User: This site on a phage portal protein from Bacillales mixes acidic side chains, lysines and hydrophobic patches across strands and loops. How can an antibody Fv cover the greasy parts without burying charges unpaired?

The target: MINVFLSINNREQVLQLPVVPESFGIVSPLNHETFTTISQGEIKLIGLRGLKSISLESYFPVRDYPFLRDRTYRGFEYVRLLDSWIARKIPMRLTITDTPINMPVVVDSFEYGVGKSGDVDYKLALSEFRFIKVKGV

The starting Fv: VH: EVQLVESGGGLVQPGGSLRLSCAASGFTFSKYNMVWVRQAPGKGLEWVAFISDKGGNPYYADTMKGRFTISRDNSKNTLYLQMNSLRAEDTAVYYCTRQRIFQRPLDVWGQGTLVTVSS VL: DIQMTQSPSSLSASVGDRVTITCSASSSVPSLYWYQQKPGKSPKPWIYRASNLDSGVPSRFSGSGSGTDFTLTISSLQPEDFATYYCQHKVFGRSTFGQGTKVEIK

Structure prediction before any mutation:
Amino acid sequence: MINVFLSINNREQVLQLPVVPESFGIVSPLNHETFTTISQGEIKLIGLRGLKSISLESYFPVRDYPFLRDRTYRGFEYVRLLDSWIARKIPMRLTITDTPINMPVVVDSFEYGVGKSGDVDYKLALSEFRFIKVKGV
Amino acid sequence: EVQLVESGGGLVQPGGSLRLSCAASGFTFSKYNMVWVRQAPGKGLEWVAFISDKGGNPYYADTMKGRFTISRDNSKNTLYLQMNSLRAEDTAVYYCTRQRIFQRPLDVWGQGTLVTVSS
Amino acid sequence: DIQMTQSPSSLSASVGDRVTITCSASSSVPSLYWYQQKPGKSPKPWIYRASNLDSGVPSRFSGSGSGTDFTLTISSLQPEDFATYYCQHKVFGRSTFGQGTKVEIK
């Protein structure tokens, strides 16, 4: 069964999305280079894998529904938690069960709005985070 | 004004191919997920395909799997549907439609383009 | 995967009647939408997330239900309400429409 988790500080704090996203899209870019030679025309150099990005779209309910995967918070309480994590300027970990998705991420944008129901709609844009590896040159 | 305009429909023989286009204007196309929906004459709505705003991991109805390909070009504000191995049951009006960012209904629909598959 | 069954397929009613349409999902869905379509026109969003009226939808319409069983109700049918109504679910990029319910004048 698919569940979506965000966590910080090695799962010291964990947030489960209460309603599984209606959709998500993943982009895994490859950074190939193309240049023109005099003798062979255009050639393509195989490049390194770029950073993955994912967009999660769902809502934070203000009512208790039987399909909720998490009931710890309601409505804007989820927003306040995520905003507090974003304000710490630290990476999160995204885990989606029954998929290979389990990676450090950063938030590129967090959009939300409230409809007549009081439910908070959101779109959470995430990018893969890589820890910096520094070696002597 | 927000508009979606489909083109590329027409008469095609069984086993043939068509490419539908949908030109978007009046909004930031690259922010929106897009959907193709079809409606056979006198019949109900049938969801065909979905593509995210980023263009990754499209989804298809089971009946179109392997025959149809949804794609988008955000630089041209255009959505596409490549239809191969067409069958008579694919005869329908094909609508390009936009998923609203919040509450997520299909809020903007084009006028549709008719695809007729017959010999 | 998820089958959406609307009931009835069609109905005849008079102006002023109370009309109820049902939509049943083969498994629980977290989001259900209703659309109105008039002949020769593209569909319009009508109800989102089971019970919330879209902008411009008259208050005589209401939606209810959660999980697998959903209803659309018109408390007092008006001439402009004669149309076909479709339910729709969405889960993980996949979606299905119900067959539609045509509301006709009696």

Advisor: That depends on what each side chain faces. Every structure here, and every gain, loss or tie, is a computational estimate rather than a measurement. HC and LC mark the antibody's heavy and light chain residues, numbered sequentially along each chain; unmarked residues are the target's. The baseline is the best design so far.

User: What about HC Asn57→Met with LC Phe92→Tyr? The asparagine grazes Gly25 and Ile26; the phenylalanine rests against Ile2, Val20, Pro21 and Phe24, with a backbone hydrogen bond to Glu22.

Advisor: Predicted binding is essentially unchanged, so the baseline stays. The methionine only skims the surface, while the tyrosine keeps Ile2 and Val20 but loses the other contacts. The hydrophobic patch seems to tolerate its hydroxyl.

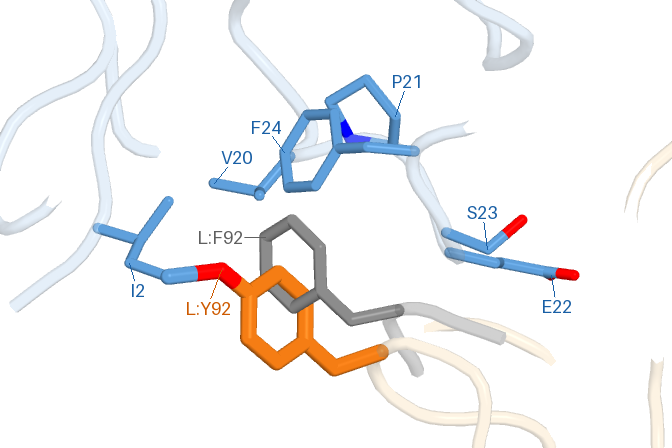
LC Phe92→Tyr near Ile2, Val20 and Phe24, with the old side chain gray, the new orange and the target blue. Throughout, dashed lines are the polar contacts of just the one model drawn; the discussion ignores those that don't recur across predictions.

User: And HC Arg104→His with LC Arg49→Leu? Both arginines form salt bridges with Asp121. HC Arg104 also pairs with Glu57 and bonds to the Ser58 and Tyr122 backbones; LC Arg49 lies against Tyr59.

Advisor: This variant is a far poorer predicted binder, with no reliable placement on the target. Removing both positive charges probably leaves the acidic patch uncompensated.

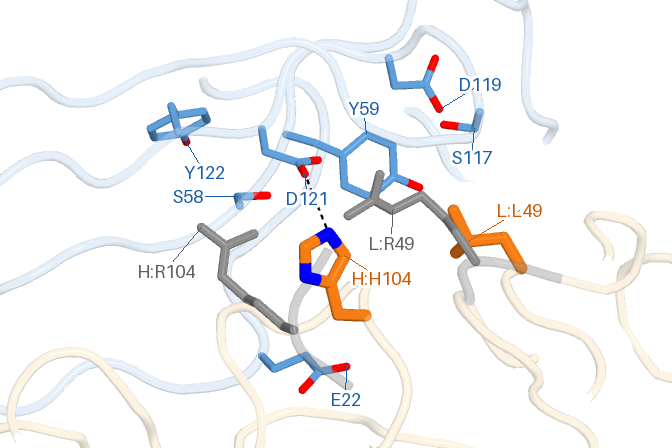
HC Arg104→His and LC Arg49→Leu near Ser58, Tyr59 and Asp121.

User: Suppose HC Arg104→Asn comes with HC Phe102→Lys, whose original ring lies against Glu111, Tyr112 and Asp121?

Advisor: That is predicted to impair binding severely, and no dependable pose emerges. Lysine offers a charge near the acids but no flat packing face, and asparagine lacks arginine's reach and charge. Either could be responsible.

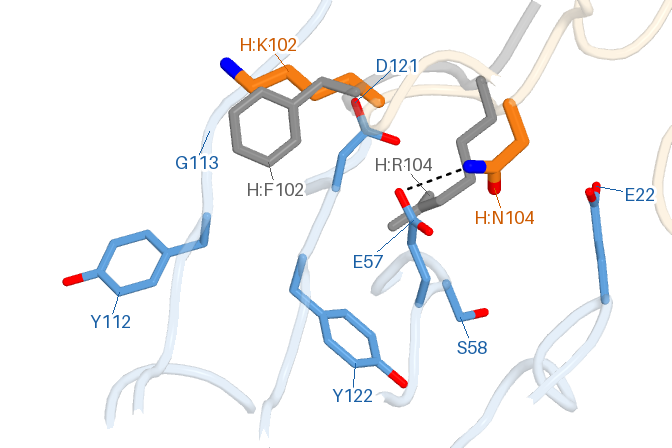
HC Arg104→Asn and HC Phe102→Lys near Glu57, Tyr112 and Asp121.

User: How do LC Leu32→Phe and LC Phe92→Leu fare? The first site has no stable target contact; the second is the ring beside Ile2, Val20 and Phe24.

Advisor: They are predicted to improve binding, and both enter the baseline. LC Leu92 keeps those hydrophobic neighbours and makes backbone hydrogen bonds with Pro21 and Glu22. HC Tyr59 and LC Leu53 gain bonds to the Phe24 and Lys116 backbones. The smaller leucine may let the loop settle, though LC Phe32, still off the target, could help indirectly.

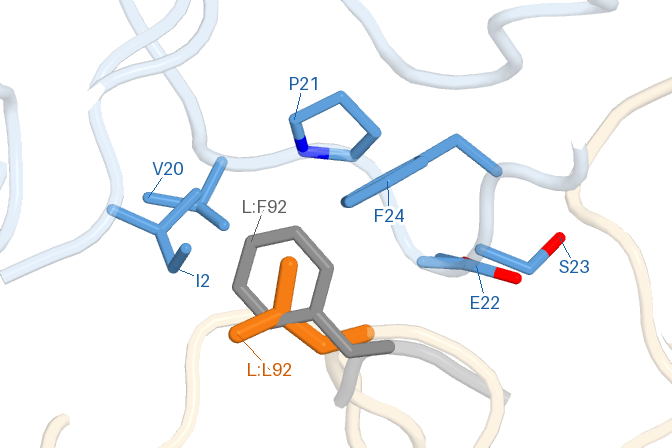
LC Phe92→Leu near Ile2, Val20, Pro21 and Phe24.

User: What of HC Arg104→Leu with LC Ser51→Ile? The arginine holds Glu57 and Asp121 and also touches Glu22 and Ser58; the serine makes no lasting contact.

Advisor: The result is a poorer predicted binder and is set aside. The leucine finds no steady partner, and the isoleucine just brushes Arg63. A hydrocarbon side chain cannot replace salt bridges, which probably explains the loss.

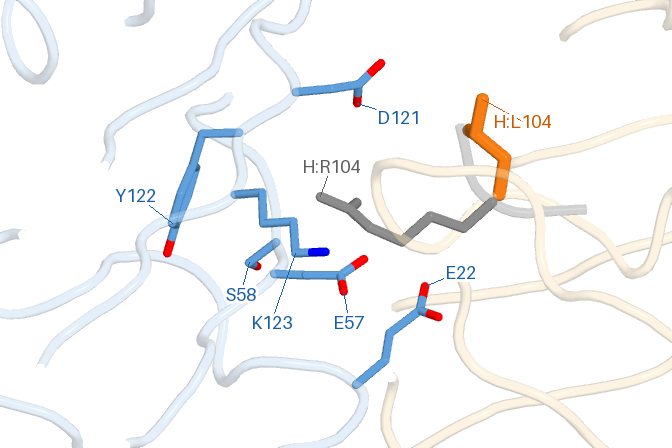
HC Arg104→Leu near Glu22, Glu57 and Asp121.

User: Consider HC Asn33→Phe with LC Tyr33→Leu. The old residues hydrogen-bond to Glu57 and Glu22, respectively.

Advisor: The pair is predicted to improve binding and is carried forward. HC Phe33 lies over Ser55 and Glu57, while LC Leu33 has no steady contact. HC Lys31 gains a salt bridge with Glu111 and HC Asp53 a hydrogen bond to Ser55, although HC Arg104 loses its Glu57 bridge. Broader packing on the strand may outweigh the lost polar bonds.

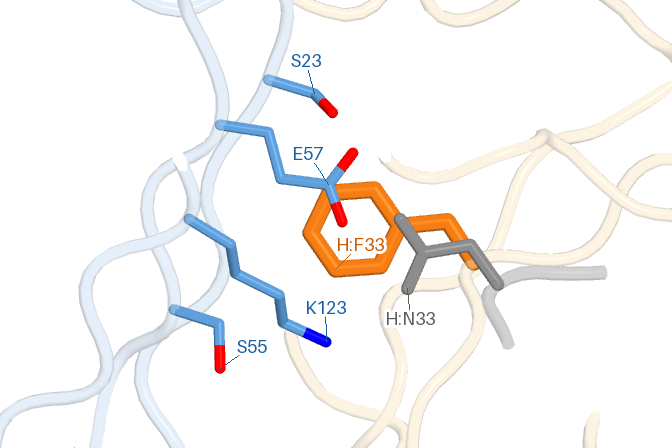
HC Asn33→Phe near Ser55 and Glu57.

User: What happens with HC Lys31→Thr and HC Phe50→Lys? Besides pairing with Glu111, HC Lys31 bonds to Lys123 through its backbone; HC Phe50 sits against Ser23.

Advisor: Predicted binding is heavily impaired, with no trustworthy pose. Threonine cannot keep the salt bridge, and the new lysine may bury a charge where a ring fitted.

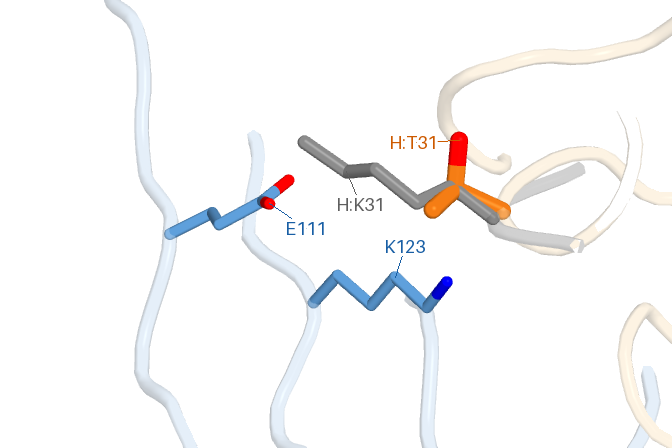
HC Lys31→Thr near Glu111 and Lys123.

User: And HC Gly56→Asp with HC Arg104→Ala? The glycine skirts Gly25, Ile26 and Val27; the arginine now pairs with Glu22 and Asp121.

Advisor: This is a much poorer predicted binder, without a convincing placement. Alanine presumably leaves those acids short of a partner, while aspartate adds charge beside a nonpolar stretch and may strain the antibody's turn.

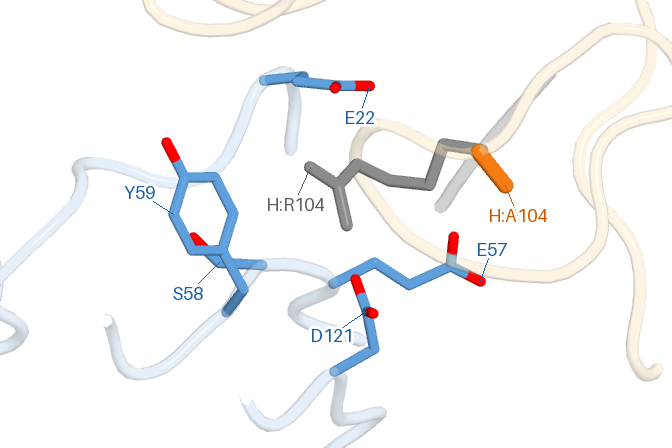
HC Arg104→Ala near Glu22, Glu57 and Asp121, overlaid on the earlier design's pose.

User: How about HC Gln99→Asn with LC Ser28→Tyr? The glutamine lightly touches Glu22 and Glu57, and the serine Pro66 and Phe67.

Advisor: Binding is predicted to stay about level, so neither is kept. The asparagine falls out of contact and the tyrosine leans on Pro66, while HC Arg104 trades Asp121 for Glu57 and leaves Ser58. Gains and losses may cancel, and the arginine's exact partner seems negotiable.

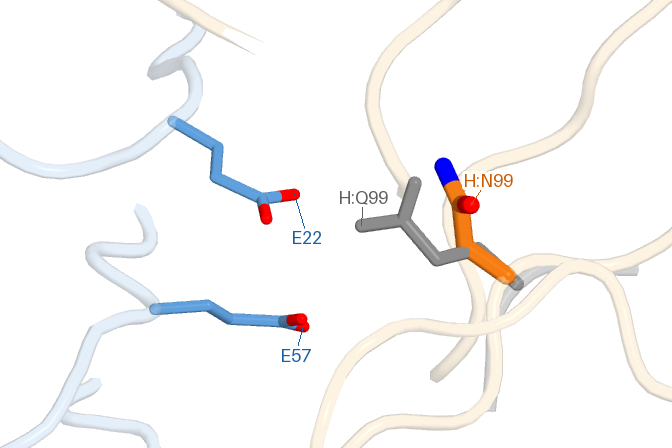
HC Gln99→Asn near Glu22 and Glu57.

User: What about HC Phe102→Trp with LC Leu92→Lys? The phenylalanine covers Glu111, Tyr112, Gly113 and Asp121; the leucine meets Ile2 and Phe24.

Advisor: Together they are predicted to impair binding sharply, leaving the pose undetermined. Lysine brings charge to a hydrophobic patch, and tryptophan may not fit where phenylalanine does.

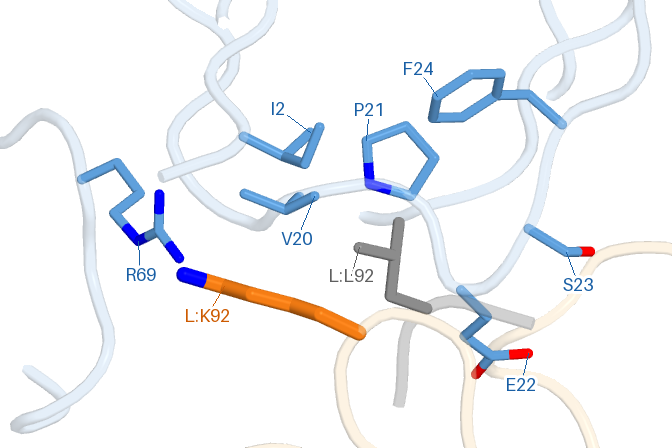
LC Leu92→Lys near Ile2, Val20 and Phe24, overlaid on the earlier design's pose.

User: And HC Asn57→Ala with LC Val91→Tyr? The asparagine now rests on Gly25, and the valine grazes Glu22.

Advisor: This variant is a better predicted binder and becomes the baseline. The alanine barely reaches Gly25, and the tyrosine only brushes Arg69. LC Leu53 bonds to Lys116 in this model, while LC Ser31 lets go of Glu22. These contacts do not explain the gain.

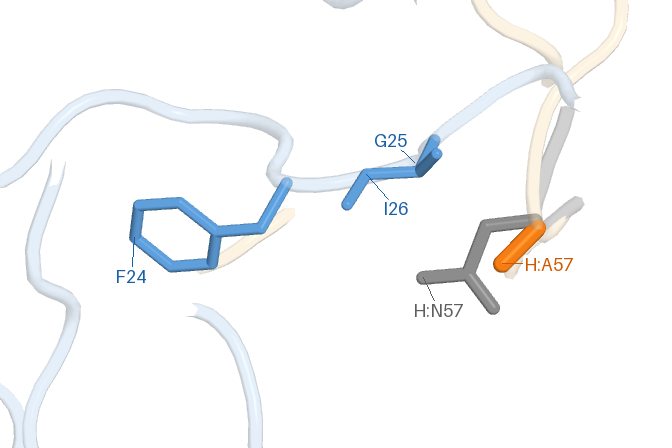
HC Asn57→Ala near Phe24, Gly25 and Ile26.

User: What follows from HC Lys54→Ile with HC Gly55→Leu? The lysine lies along Val27 and Ser53, and the glycine just reaches Val27.

Advisor: The variant is a far poorer predicted binder and has no credible pose. Although valine is a plausible hydrophobic partner, branched side chains may crowd this turn or block a backbone shape that glycine allows.

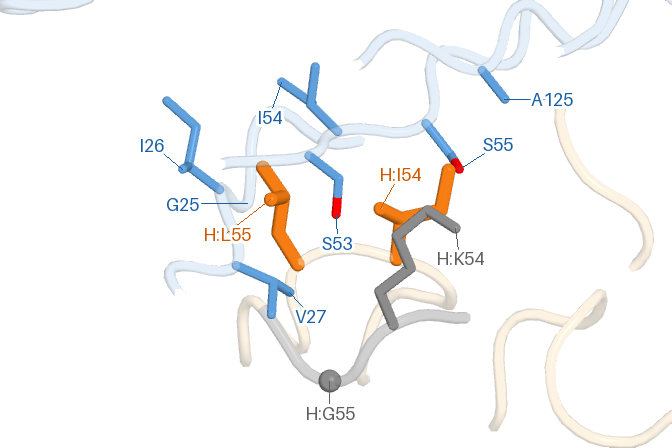
HC Lys54→Ile and HC Gly55→Leu near Val27 and Ser53, overlaid on the earlier design's pose.

User: Take LC Leu92→Phe with LC Gly93→Asn. The leucine touches Ile2 and Phe24, and the glycine shares a backbone hydrogen bond with Glu22.

Advisor: These changes are predicted to impair binding and are dropped. Yet the phenylalanine adds Val20, and the asparagine keeps the Glu22 bond while reaching Ser23 and Phe24. LC Lys90 loses its salt bridge with Glu22, so the extra bulk may shift the loop unfavorably.

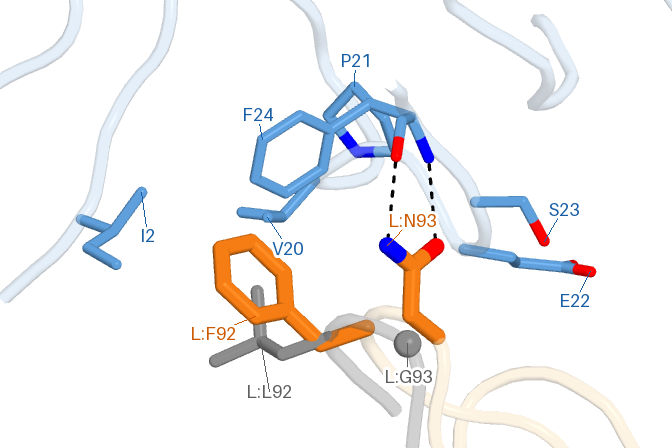
LC Leu92→Phe and LC Gly93→Asn near Ile2, Glu22 and Phe24.

User: What about HC Asp53→Trp with HC Phe102→Met? The aspartate bonds to Ser55 and pairs with Lys123; the ring still spans Glu111 to Gly113 and Asp121.

Advisor: A large impairment of binding is predicted, with no settled placement. Tryptophan replaces a salt bridge with bulk, and flexible methionine may cover the strand less well than phenylalanine.

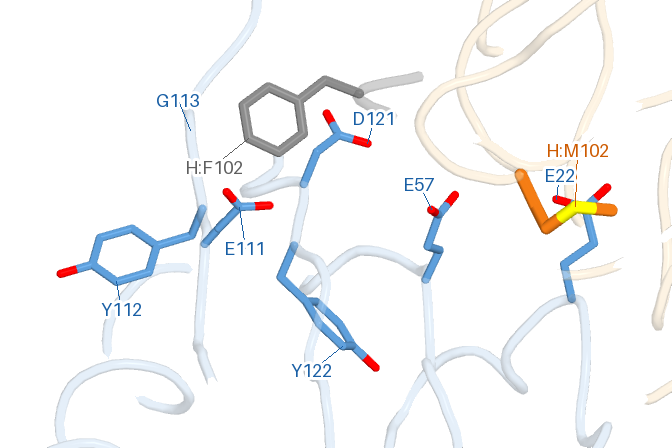
HC Phe102→Met near Glu111, Tyr112 and Asp121, overlaid on the earlier design's pose.

User: And HC Phe33→Asn with LC Val29→Ala? The ring covers Ser55 and Glu57, while the valine skims Phe67.

Advisor: That gives a poorer predicted binder, so the baseline stands. The asparagine regains its Glu57 hydrogen bond, but HC Asp53 again sits near that like charge; the alanine still skims Phe67. This supports a role for the ring, without isolating it.

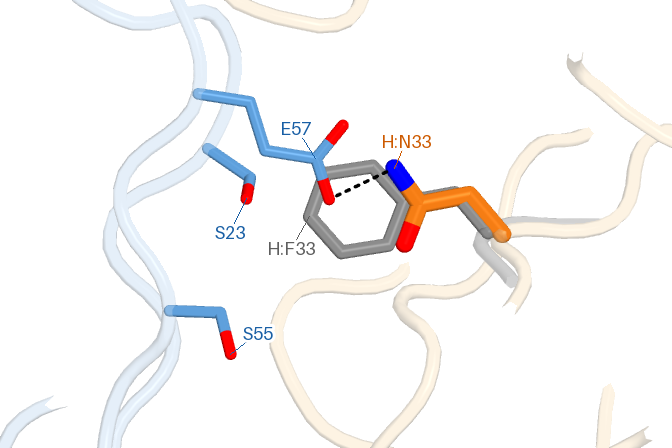
HC Phe33→Asn near Ser55 and Glu57.

User: Which design is best overall?

Advisor: The baseline carrying HC Asn33→Phe, HC Asn57→Ala, LC Leu32→Phe, LC Tyr33→Leu, LC Val91→Tyr and LC Phe92→Leu. It is a far better predicted binder than the start, with a moderately confident interface.

Its sequence: VH: EVQLVESGGGLVQPGGSLRLSCAASGFTFSKYFMVWVRQAPGKGLEWVAFISDKGGAPYYADTMKGRFTISRDNSKNTLYLQMNSLRAEDTAVYYCTRQRIFQRPLDVWGQGTLVTVSS VL: DIQMTQSPSSLSASVGDRVTITCSASSSVPSFLWYQQKPGKSPKPWIYRASNLDSGVPSRFSGSGSGTDFTLTISSLQPEDFATYYCQHKYLGRSTFGQGTKVEIK

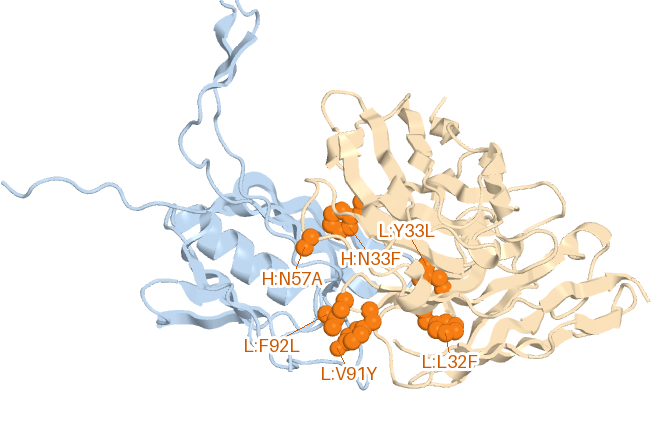
The whole final complex, with the target pale blue, the binder pale orange and side chains that differ from the start as orange spheres.

User: So what does this target want from a binder?

Advisor: Changes came in pairs, so single positions remain inferences. The predictions favor positive charges facing the acids: HC Arg104 and LC Lys90 at Glu22, LC Arg49 at Asp119 and Asp121, and HC Lys31 at Glu111. HC Asp53 answers Lys123, and HC Gln103 hydrogen-bonds to Asp121.

They also favor phenylalanines at HC 33 and HC 102 lying on the strands and at HC 50 against Ser23, with a compact hydrophobic residue at LC 92 beside Ile2 and Phe24. They argue against replacing HC Arg104 or HC Phe102, putting lysine at these packing positions, or enlarging the glycines at HC 55, HC 56 and LC 93.